Nanobody substitutions at the surface of a DUF3168 protein

The surface covered by the starting nanobody comprised a largely hydrophobic loop, the strand following it and a glutamate on a nearby helix. It belonged to the target, a DUF3168 domain-containing protein from Natrarchaeobius halalkaliphilus. All structures and outcomes here were computed, and none was tested experimentally.

Target sequence: MDVDTLYTEGNVFGLPVLGYREQSYTIIADGETADTEFRDDHPDGSDFAEETNFEESYILVAQYGTRSEEDLVLDSIERIESGLRVAISVDKPFLIDHDDLKTHSYLIRITDKEGVPDSVDLTIAE

Starting nanobody: DVQLQESGGGLVQAGGSLRLSCAASGSDVDFNFMGWWRQAPGKEREFVARIMKGKSILLADSVKGRFTISIDSAENTLALQMNRLKPEDTAVYYCFAQSGRFYWGQGTQVTVSS

Folding the sequences together gives this model.
Amino acid sequence: MDVDTLYTEGNVFGLPVLGYREQSYTIIADGETADTEFRDDHPDGSDFAEETNFEESYILVAQYGTRSEEDLVLDSIERIESGLRVAISVDKPFLIDHDDLKTHSYLIRITDKEGVPDSVDLTIAE
Amino acid sequence: DVQLQESGGGLVQAGGSLRLSCAASGSDVDFNFMGWWRQAPGKEREFVARIMKGKSILLADSVKGRFTISIDSAENTLALQMNRLKPEDTAVYYCFAQSGRFYWGQGTQVTVSS
């Protein structure tokens, strides 16, 4: 399994907006879906998709609602019988003085021989 | 196969109300969230409202105080109550749901005349 990653504090989709500590994941498995779902005005997602060969790869987007300056860290990703298991932790600076809410996005391009998974077991822990 | 079907669109005068419904069929999928977005001709799609499992609700600023989103647990259907409609609310309204991927309805036209 080969992976390439992009992390952003921004929401790469126009929908949905996540509340505090809400999580979601989305699999983007073809270019038409990528063109439909990624925002034009936050091009990290669309640029990441443009670099992707969807004949051999897919994109997993893990999202989490949290404050600015709190970063997502990919701890592990592995193929399991039912799909993928993904562990992400939240890295919190010692001093935070922001009372904002953002939907952070962790984009993972995955190339594996087993193809698009049926499910993802996503854990995001603080 | 998951299919989402909208109903309740139509023509209404400014200041009027409409109630949109969205039914999910053909699936045992447990959605993480459901919601509504809209697209007027020649414009980009615009988020309207969504409800997450556990009843967390988010509304776009442009519809706060006018629109209400809910799930009818008896019918397992998503609803959007639209009050005090304005001509700028004219659009095709799409139901969406998400569980690992996005699911979209076919859309229902809402037209608000002055």
């Amino acid at each position: 399994m080969d992976v390439d990653t992009l992390y952003t504090e921004g929401n790469v989709f126009g929908l949905p907006v996540l509340g505090y500590r809400e999580q979601s994941y989305t699999i983007i498995a073809d270019g038409e879906t990528a063109d439909t779902e990624f925002r034009d005005d936050h091009p990290d997602g669309s640029d990441f998709a443009e670099e992707t060969n969807f004949e051999e790869s897919y994109i997993l987007v893990a999202q989490y609602g949290t404050r600015s300056e709190e970063d997502l860290v990919l701890d592990s990703i592995e193929r399991i019988e039912s799909g993928l298991r993904v562990a992400i932790s939240v890295d919190k600076p010692f001093l935070i003085d922001h009372d904002d809410l953002k939907t952070h996005s962790y984009l993972i391009r995955i190339t594996d021989k087993e193809g698009v998974p049926d499910s993802v077991d996503l854990t995001i822990a603080e | 196969d998951v299919q989402l079907q909208e109903s309740g669109g139509g023509l209404v005068q400014a200041g009027g109300s409409l109630r949109l419904s969205c039914a999910a069929s053909g699936s045992d999928v447990d959605f993480n969230f459901m919601g509504w977005w809209r697209q007027a001709p020649g414009k980009e799609r615009e988020f309207v409202a969504r409800i997450m499992k556990g009843k967390s609700i988010l509304l776009a600023d442009s519809v706060k105080g006018r629109f209400t989103i809910s799930i009818d647990s008896a019918e397992n259907t998503l609803a959007l109550q639209m009050n005090r409609l304005k001509p700028e609310d004219t659009a095709v309204y799409y139901c969406f749901a998400q569980s690992g991927r996005f699911y979209w309805g076919q859309g229902t036209q809402v037209t608000v005349s002055s």

Numbering runs sequentially along each chain and follows no antibody scheme. Binder Trp37, Phe96, Phe102 and Trp104 gathered around target Leu15, CDR2 met target Glu22, and CDR3 lay along the target strand from Ser24 to Ile27. Each trial modified the baseline, the best design so far, and its substitutions were dropped unless described as kept.

Trial 1. In p.Leu58Ile + p.Phe102Leu, the original CDR2 leucine had touched target Val17, and the CDR3 phenylalanine target Phe13, Leu15, Pro16, Thr26 and Glu37. The variant was predicted to bind more weakly. Ile58 added target Leu18, but Leu102 retained only Glu37, suggesting that it could not cover the hydrophobic loop as the ring had.

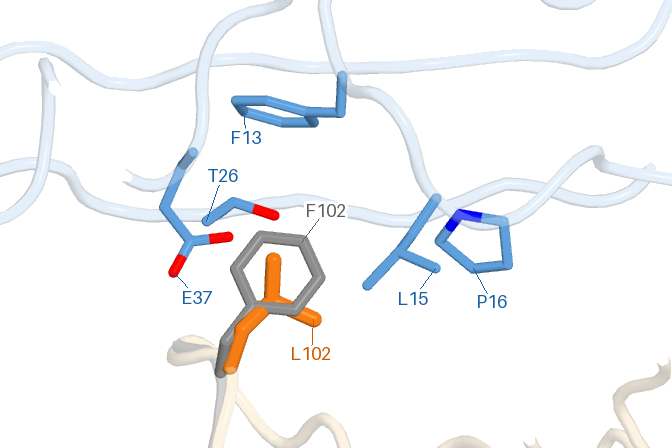
Binder p.Phe102Leu (old side chain gray, new orange) is shown with target Phe13, Leu15, Pro16, Thr26 and Glu37 (blue). Dashes in these pictures mark polar contacts in a single prediction; only those that persist from model to model count as bonds in the text.

Trial 2. The CDR3 pair p.Gly100Arg + p.Phe102Tyr altered that same ring and a glycine whose backbone hydrogen-bonded to that of target Ile27. It was predicted to diminish binding greatly. No reliable pose emerged, so the effects of the added charge and hydroxyl could not be separated.

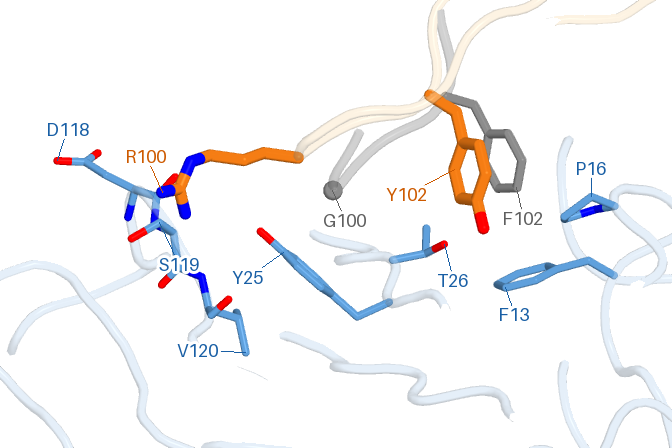
Binder p.Gly100Arg + p.Phe102Tyr is overlaid on the baseline pose near target Phe13, Pro16, Tyr25 and Asp118.

Trial 3. The substitution p.Gln98Asn shortened a CDR3 side chain that hydrogen-bonded to target Ser24, Thr26 and the Tyr25 backbone. This nanobody was predicted to bind far more weakly and could not be placed with confidence. In this background, the shorter amide may have struggled to reach the strand.

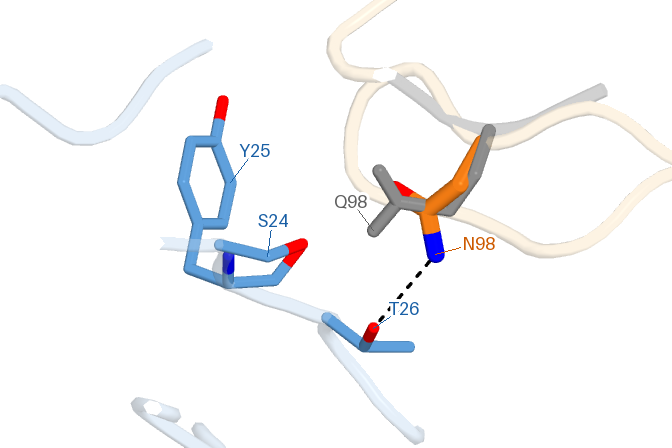
Binder p.Gln98Asn appears beside target Ser24, Tyr25 and Thr26.

Trial 4. With p.Gly100Ser + p.Arg101Lys, CDR3 exchanged the glycine bonded to target Ile27 and an arginine that grazed target Thr26. Weaker binding was predicted. Ser100 preserved the backbone bond and met target Tyr25, while Lys101 found no lasting partner. These small differences did not clearly explain the loss.

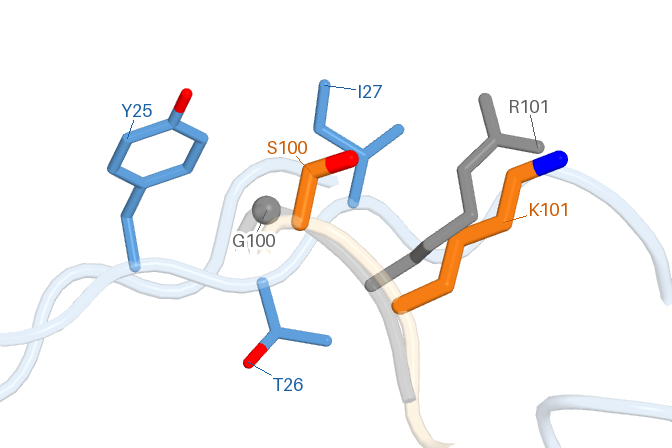
Binder p.Gly100Ser + p.Arg101Lys is drawn with target Tyr25, Thr26 and Ile27.

Trial 5. In CDR2, p.Arg50Thr replaced an arginine that formed a salt bridge with target Glu22 and a hydrogen bond to the target Val17 backbone. The change was predicted to diminish binding sharply, leaving no dependable pose. Short, neutral threonine presumably could neither complement the acid nor reach the loop.

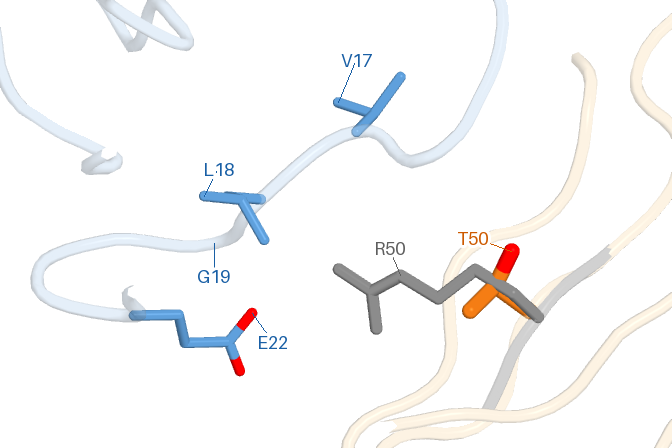
Binder p.Arg50Thr is overlaid on the baseline pose by target Val17, Leu18, Gly19 and Glu22.

Trial 6. The pair p.Phe33Met + p.Gly100Lys changed a CDR1 ring resting on target Pro16 and the glycine opposite target Ile27. The design was predicted to bind more weakly. Met33 only brushed target Leu18. Lys100 held the backbone bond, lay against target Tyr25 and Ile27, and hydrogen-bonded to the Pro117 backbone, gains perhaps offset by partly burying a charge.

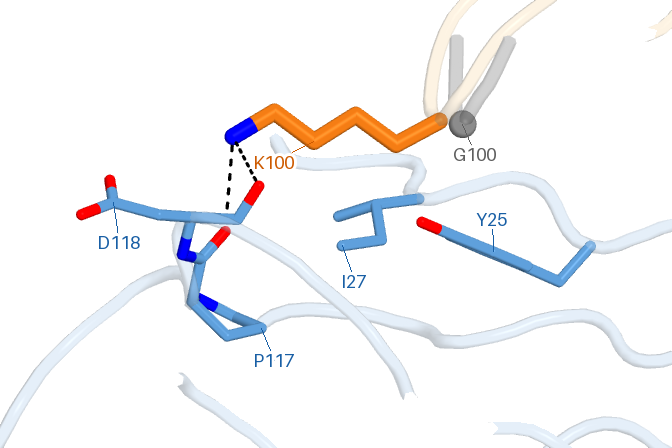
Binder p.Gly100Lys is shown among target Tyr25, Ile27, Pro117 and Asp118.

Trial 7. Those same positions, facing target Pro16 and Ile27, received p.Phe33Leu + p.Gly100Leu. Together they were predicted to diminish binding. Leu100 contacted target Tyr25, Ile27, Asp118 and Ser119, and its backbone bonded to Thr26 and Ile27. However, Leu33 made no stable contact and binder Gln98 lost its bond to target Thr26, which may have outweighed the new packing.

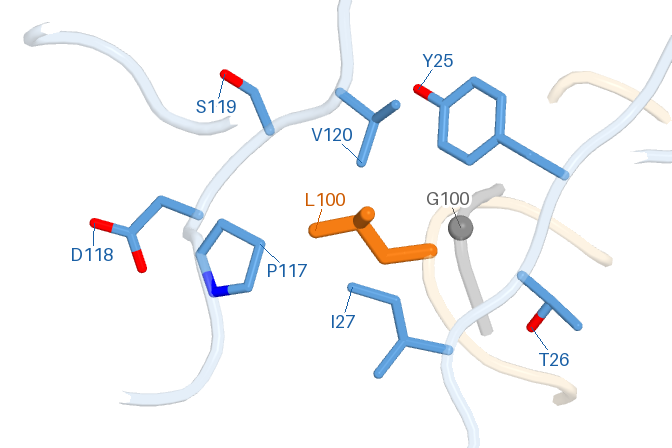
Binder p.Gly100Leu appears with target Tyr25 to Ile27 and Pro117 to Val120.

Trial 8. The substitution p.Ser56Gln lengthened a CDR2 residue that hydrogen-bonded to target Glu22. Predicted binding was essentially unchanged. Gln56 merely skimmed the glutamate, so the serine's bond probably mattered little while binder Arg50 supplied the salt bridge.

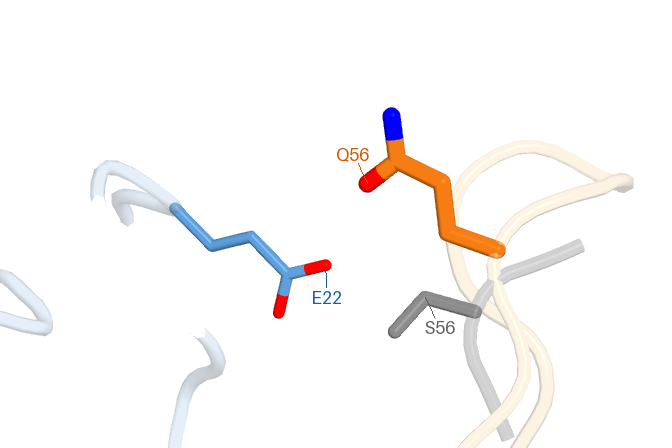
Binder p.Ser56Gln is drawn beside target Glu22.

Trial 9. In p.Phe33Val + p.Gly100Trp, the ring on target Pro16 became a small branched residue, and the glycine at target Ile27 gained an indole. The variant was predicted to bind much more weakly. Without a trustworthy pose, lost CDR1 packing and CDR3 crowding both remained possible causes.

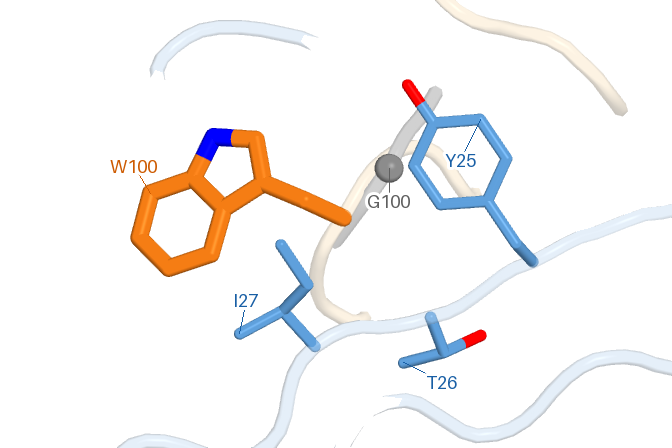
Binder p.Gly100Trp is shown with target Tyr25, Thr26 and Ile27.

Trial 10. On its own, p.Phe102Leu replaced the ring lying among target Phe13, Leu15, Pro16, Thr26 and Glu37. It was predicted to diminish binding severely, and no convincing complex formed. The broad aromatic face therefore seemed important, although the contacts did not explain why the loss was milder in trial 1.

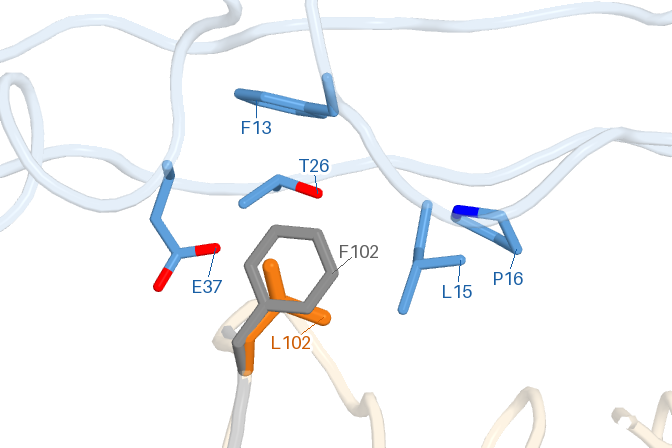
Binder p.Phe102Leu appears among target Phe13, Leu15, Pro16, Thr26 and Glu37.

Trial 11. The single substitution p.Phe33Met exchanged the CDR1 ring on target Pro16 for a thioether. This design was predicted to bind more tightly and was kept as the baseline. Met33 still rested on Pro16, where a flexible, nonpolar chain may have fitted better. The result also implicated Lys100 in the loss in trial 6.

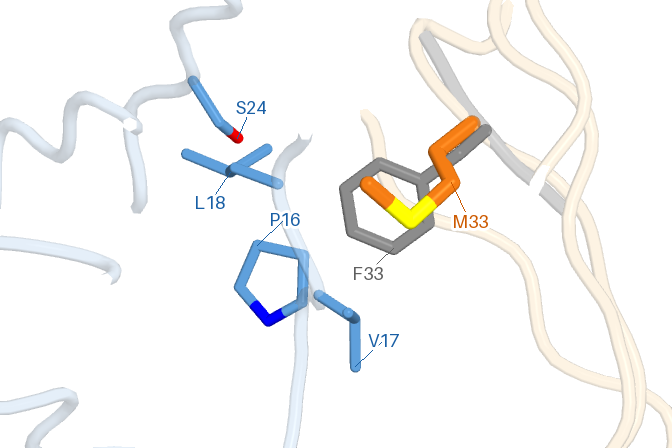
Binder p.Phe33Met is drawn with target Pro16, Val17, Leu18 and Ser24.

Trial 12. Next, p.Met33Glu put an acid where methionine had touched target Pro16. Far weaker binding was predicted, with no reliable pose. A carboxylate was probably costly to strip of water beside this hydrophobic loop.

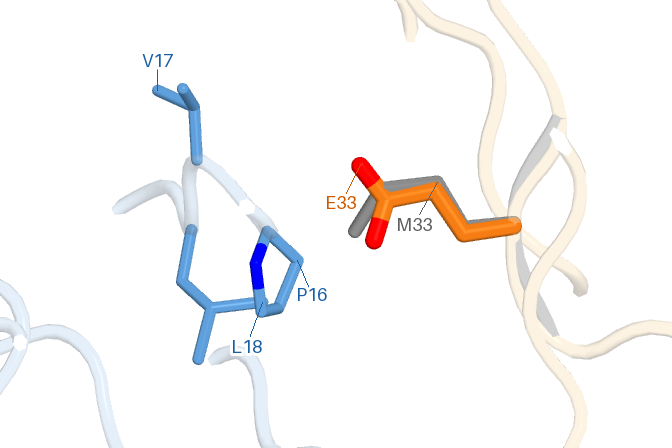
Binder p.Met33Glu is overlaid on the baseline pose near target Pro16, Val17 and Leu18.

Trial 13. The pair p.Asn32Gln + p.Gly100Leu changed a CDR1 asparagine bonded to the target Gln23 backbone and the glycine bonded to target Ile27. It was predicted to boost binding, and both substitutions were kept. Gln32 lay against target Ser24 and Tyr25 and bonded to the Tyr25 backbone. Leu100 retained its backbone bond and contacted target Tyr25, Ile27, Asp118 and Val120. The added packing plausibly outweighed binder Gln98 losing its bond to target Ser24, but neither substitution could be credited alone.

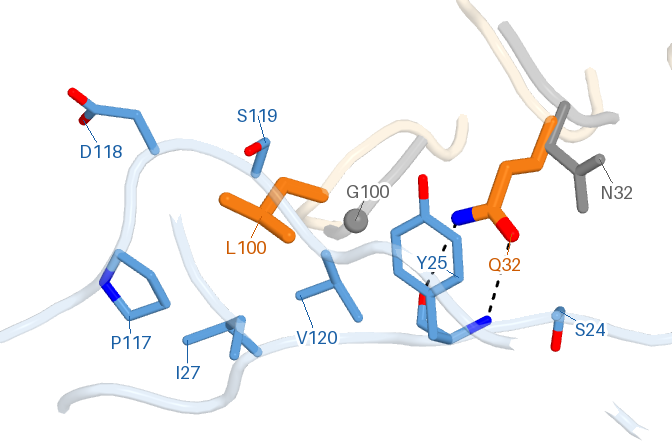
Binder p.Asn32Gln + p.Gly100Leu is shown with target Ser24, Tyr25, Ile27 and Pro117 to Val120.

Trial 14. Before p.Met33Tyr + p.Leu100Ile, the methionine only grazed target Pro16 and Leu18, while the leucine made the contacts just described. The variant was predicted to bind far more weakly. Tyr33 rested on target Pro16, and Ile100 met target Tyr25, Ile27, Asp118 and Ser119, its backbone bonding to Thr26 and Ile27. Binder Gln98 lost its bond to target Thr26, as in trial 7, though that hardly explained so large a drop.

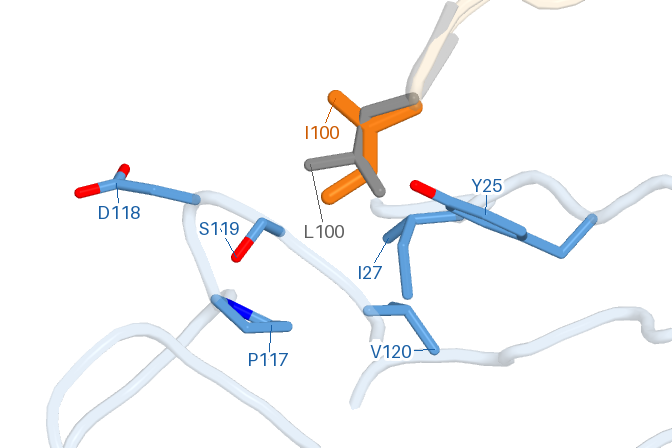
Binder p.Leu100Ile appears beside target Tyr25, Ile27 and Pro117 to Val120.

Trial 15. With p.Leu58Phe + p.Leu100Phe, rings replaced one leucine now just brushing target Val17 and another seated against target Tyr25, Ile27, Asp118 and Val120. They were predicted to diminish binding greatly. The nanobody could not be positioned reliably, possibly because one or both rings were too bulky.

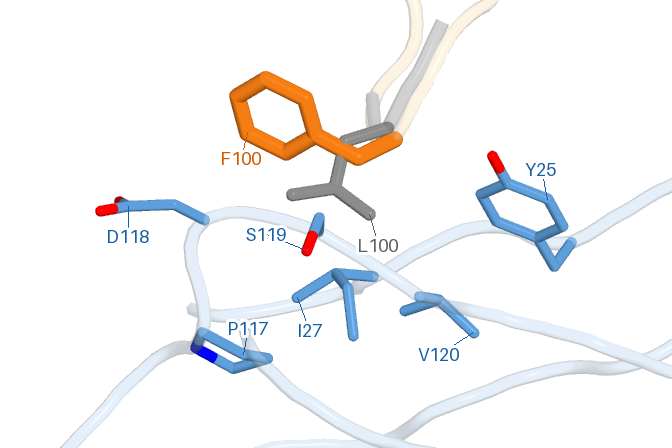
Binder p.Leu100Phe is overlaid on the baseline pose by target Tyr25, Ile27 and Pro117 to Val120.

Trial 16. Alone, p.Leu58Ile reshaped the CDR2 leucine that lightly touched target Val17. The design was predicted to bind about as tightly as the baseline. Ile58 and binder Phe47 settled against Val17, while binder Met52 left target Leu18, apparently an even trade.

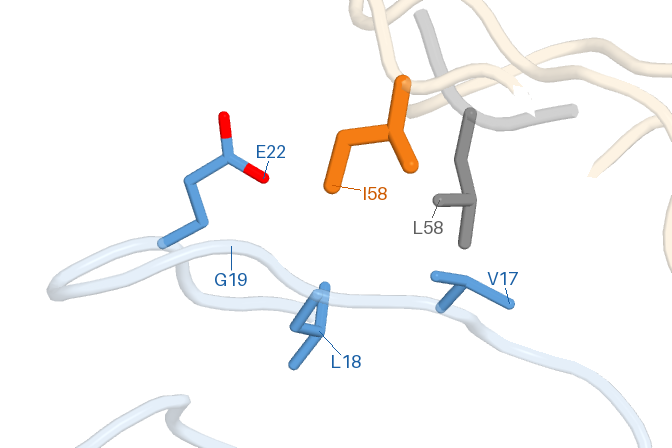
Binder p.Leu58Ile is drawn with target Val17, Leu18, Gly19 and Glu22.

Trial 17. In CDR3, p.Gln98Asn + p.Arg101Phe replaced a glutamine bonded to target Thr26 and an arginine skimming target Thr26, Ile27 and Val116. Tighter binding was predicted, and both were kept. Asn98 hydrogen-bonded to target Ser24 and Thr26, Phe101 covered target Ile27 and Val116, and binder Leu100 traded target Tyr25 for Ser119. Since Asn98 had fared badly in trial 3, its new hydrophobic neighbours may have held the shorter amide within reach of the strand, although the separate contributions were unresolved.

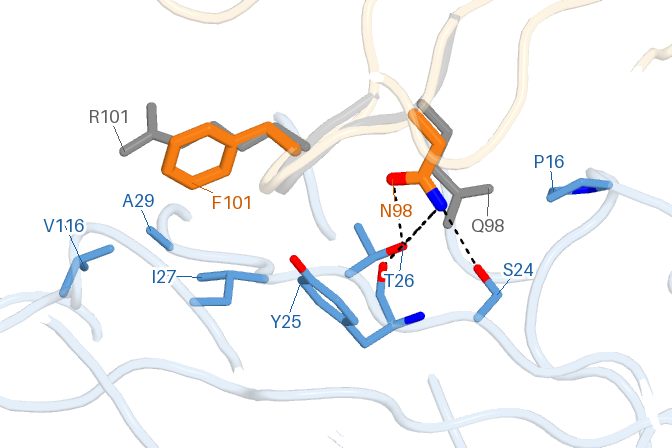
Binder p.Gln98Asn + p.Arg101Phe is shown with target Ser24, Thr26, Ile27 and Val116.

Trial 18. The substitution p.Phe102Gln put an amide in place of the ring contacting target Phe13, Leu15, Thr26 and Glu37. It was predicted to diminish binding. Gln102 touched Phe13 and Thr26 and hydrogen-bonded to the latter, but lost Leu15 and Glu37, while binder Phe101 lost target Val116. The polar bond apparently did not repay the missing packing.

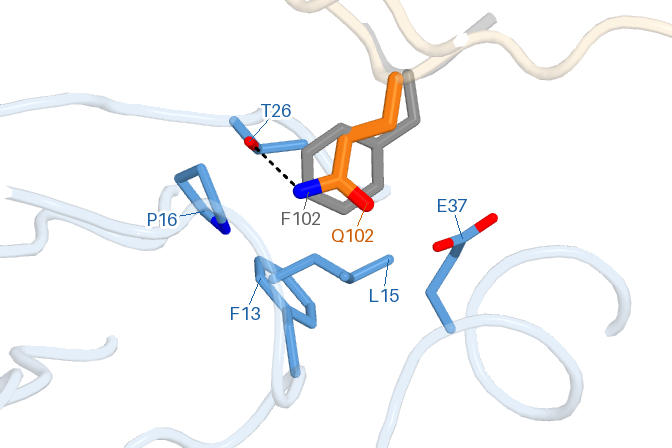
Binder p.Phe102Gln appears among target Phe13, Leu15, Pro16, Thr26 and Glu37.

The best design came from trial 17 and carried p.Asn32Gln + p.Phe33Met + p.Gln98Asn + p.Gly100Leu + p.Arg101Phe. It was predicted to bind far more tightly than the starting nanobody, with a confidently modelled interface.

Final nanobody: DVQLQESGGGLVQAGGSLRLSCAASGSDVDFQMMGWWRQAPGKEREFVARIMKGKSILLADSVKGRFTISIDSAENTLALQMNRLKPEDTAVYYCFANSLFFYWGQGTQVTVSS

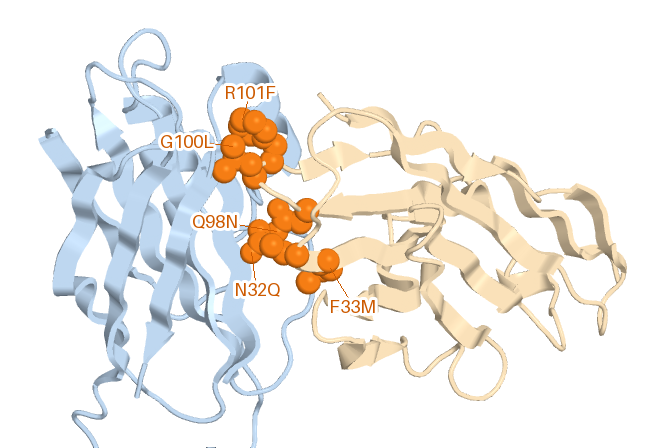
The whole final complex shows the target in pale blue and the binder in pale orange, with side chains differing from the start as orange spheres.

For this target, the predictions favored two binder anchors: cationic Arg50 against target Glu22, and aromatic Phe102 on the hydrophobic loop around target Leu15. Beside that loop, flexible, nonpolar methionine suited binder position 33. Along the target strand, they favored amides at binder positions 32 and 98 for hydrogen bonding, together with Leu100 and Phe101 covering target Ile27 and the stretch from Val116 to Ser119, although these four gave gains only as pairs. Binder positions 56 and 58 tolerated modest changes. The predictions argued against removing either anchor, placing an acid at 33 or lysine at 100, and shortening Gln98 in the original CDR3. Arginine, isoleucine and aromatic rings at 100 also looked best avoided, though each was tried only alongside another substitution.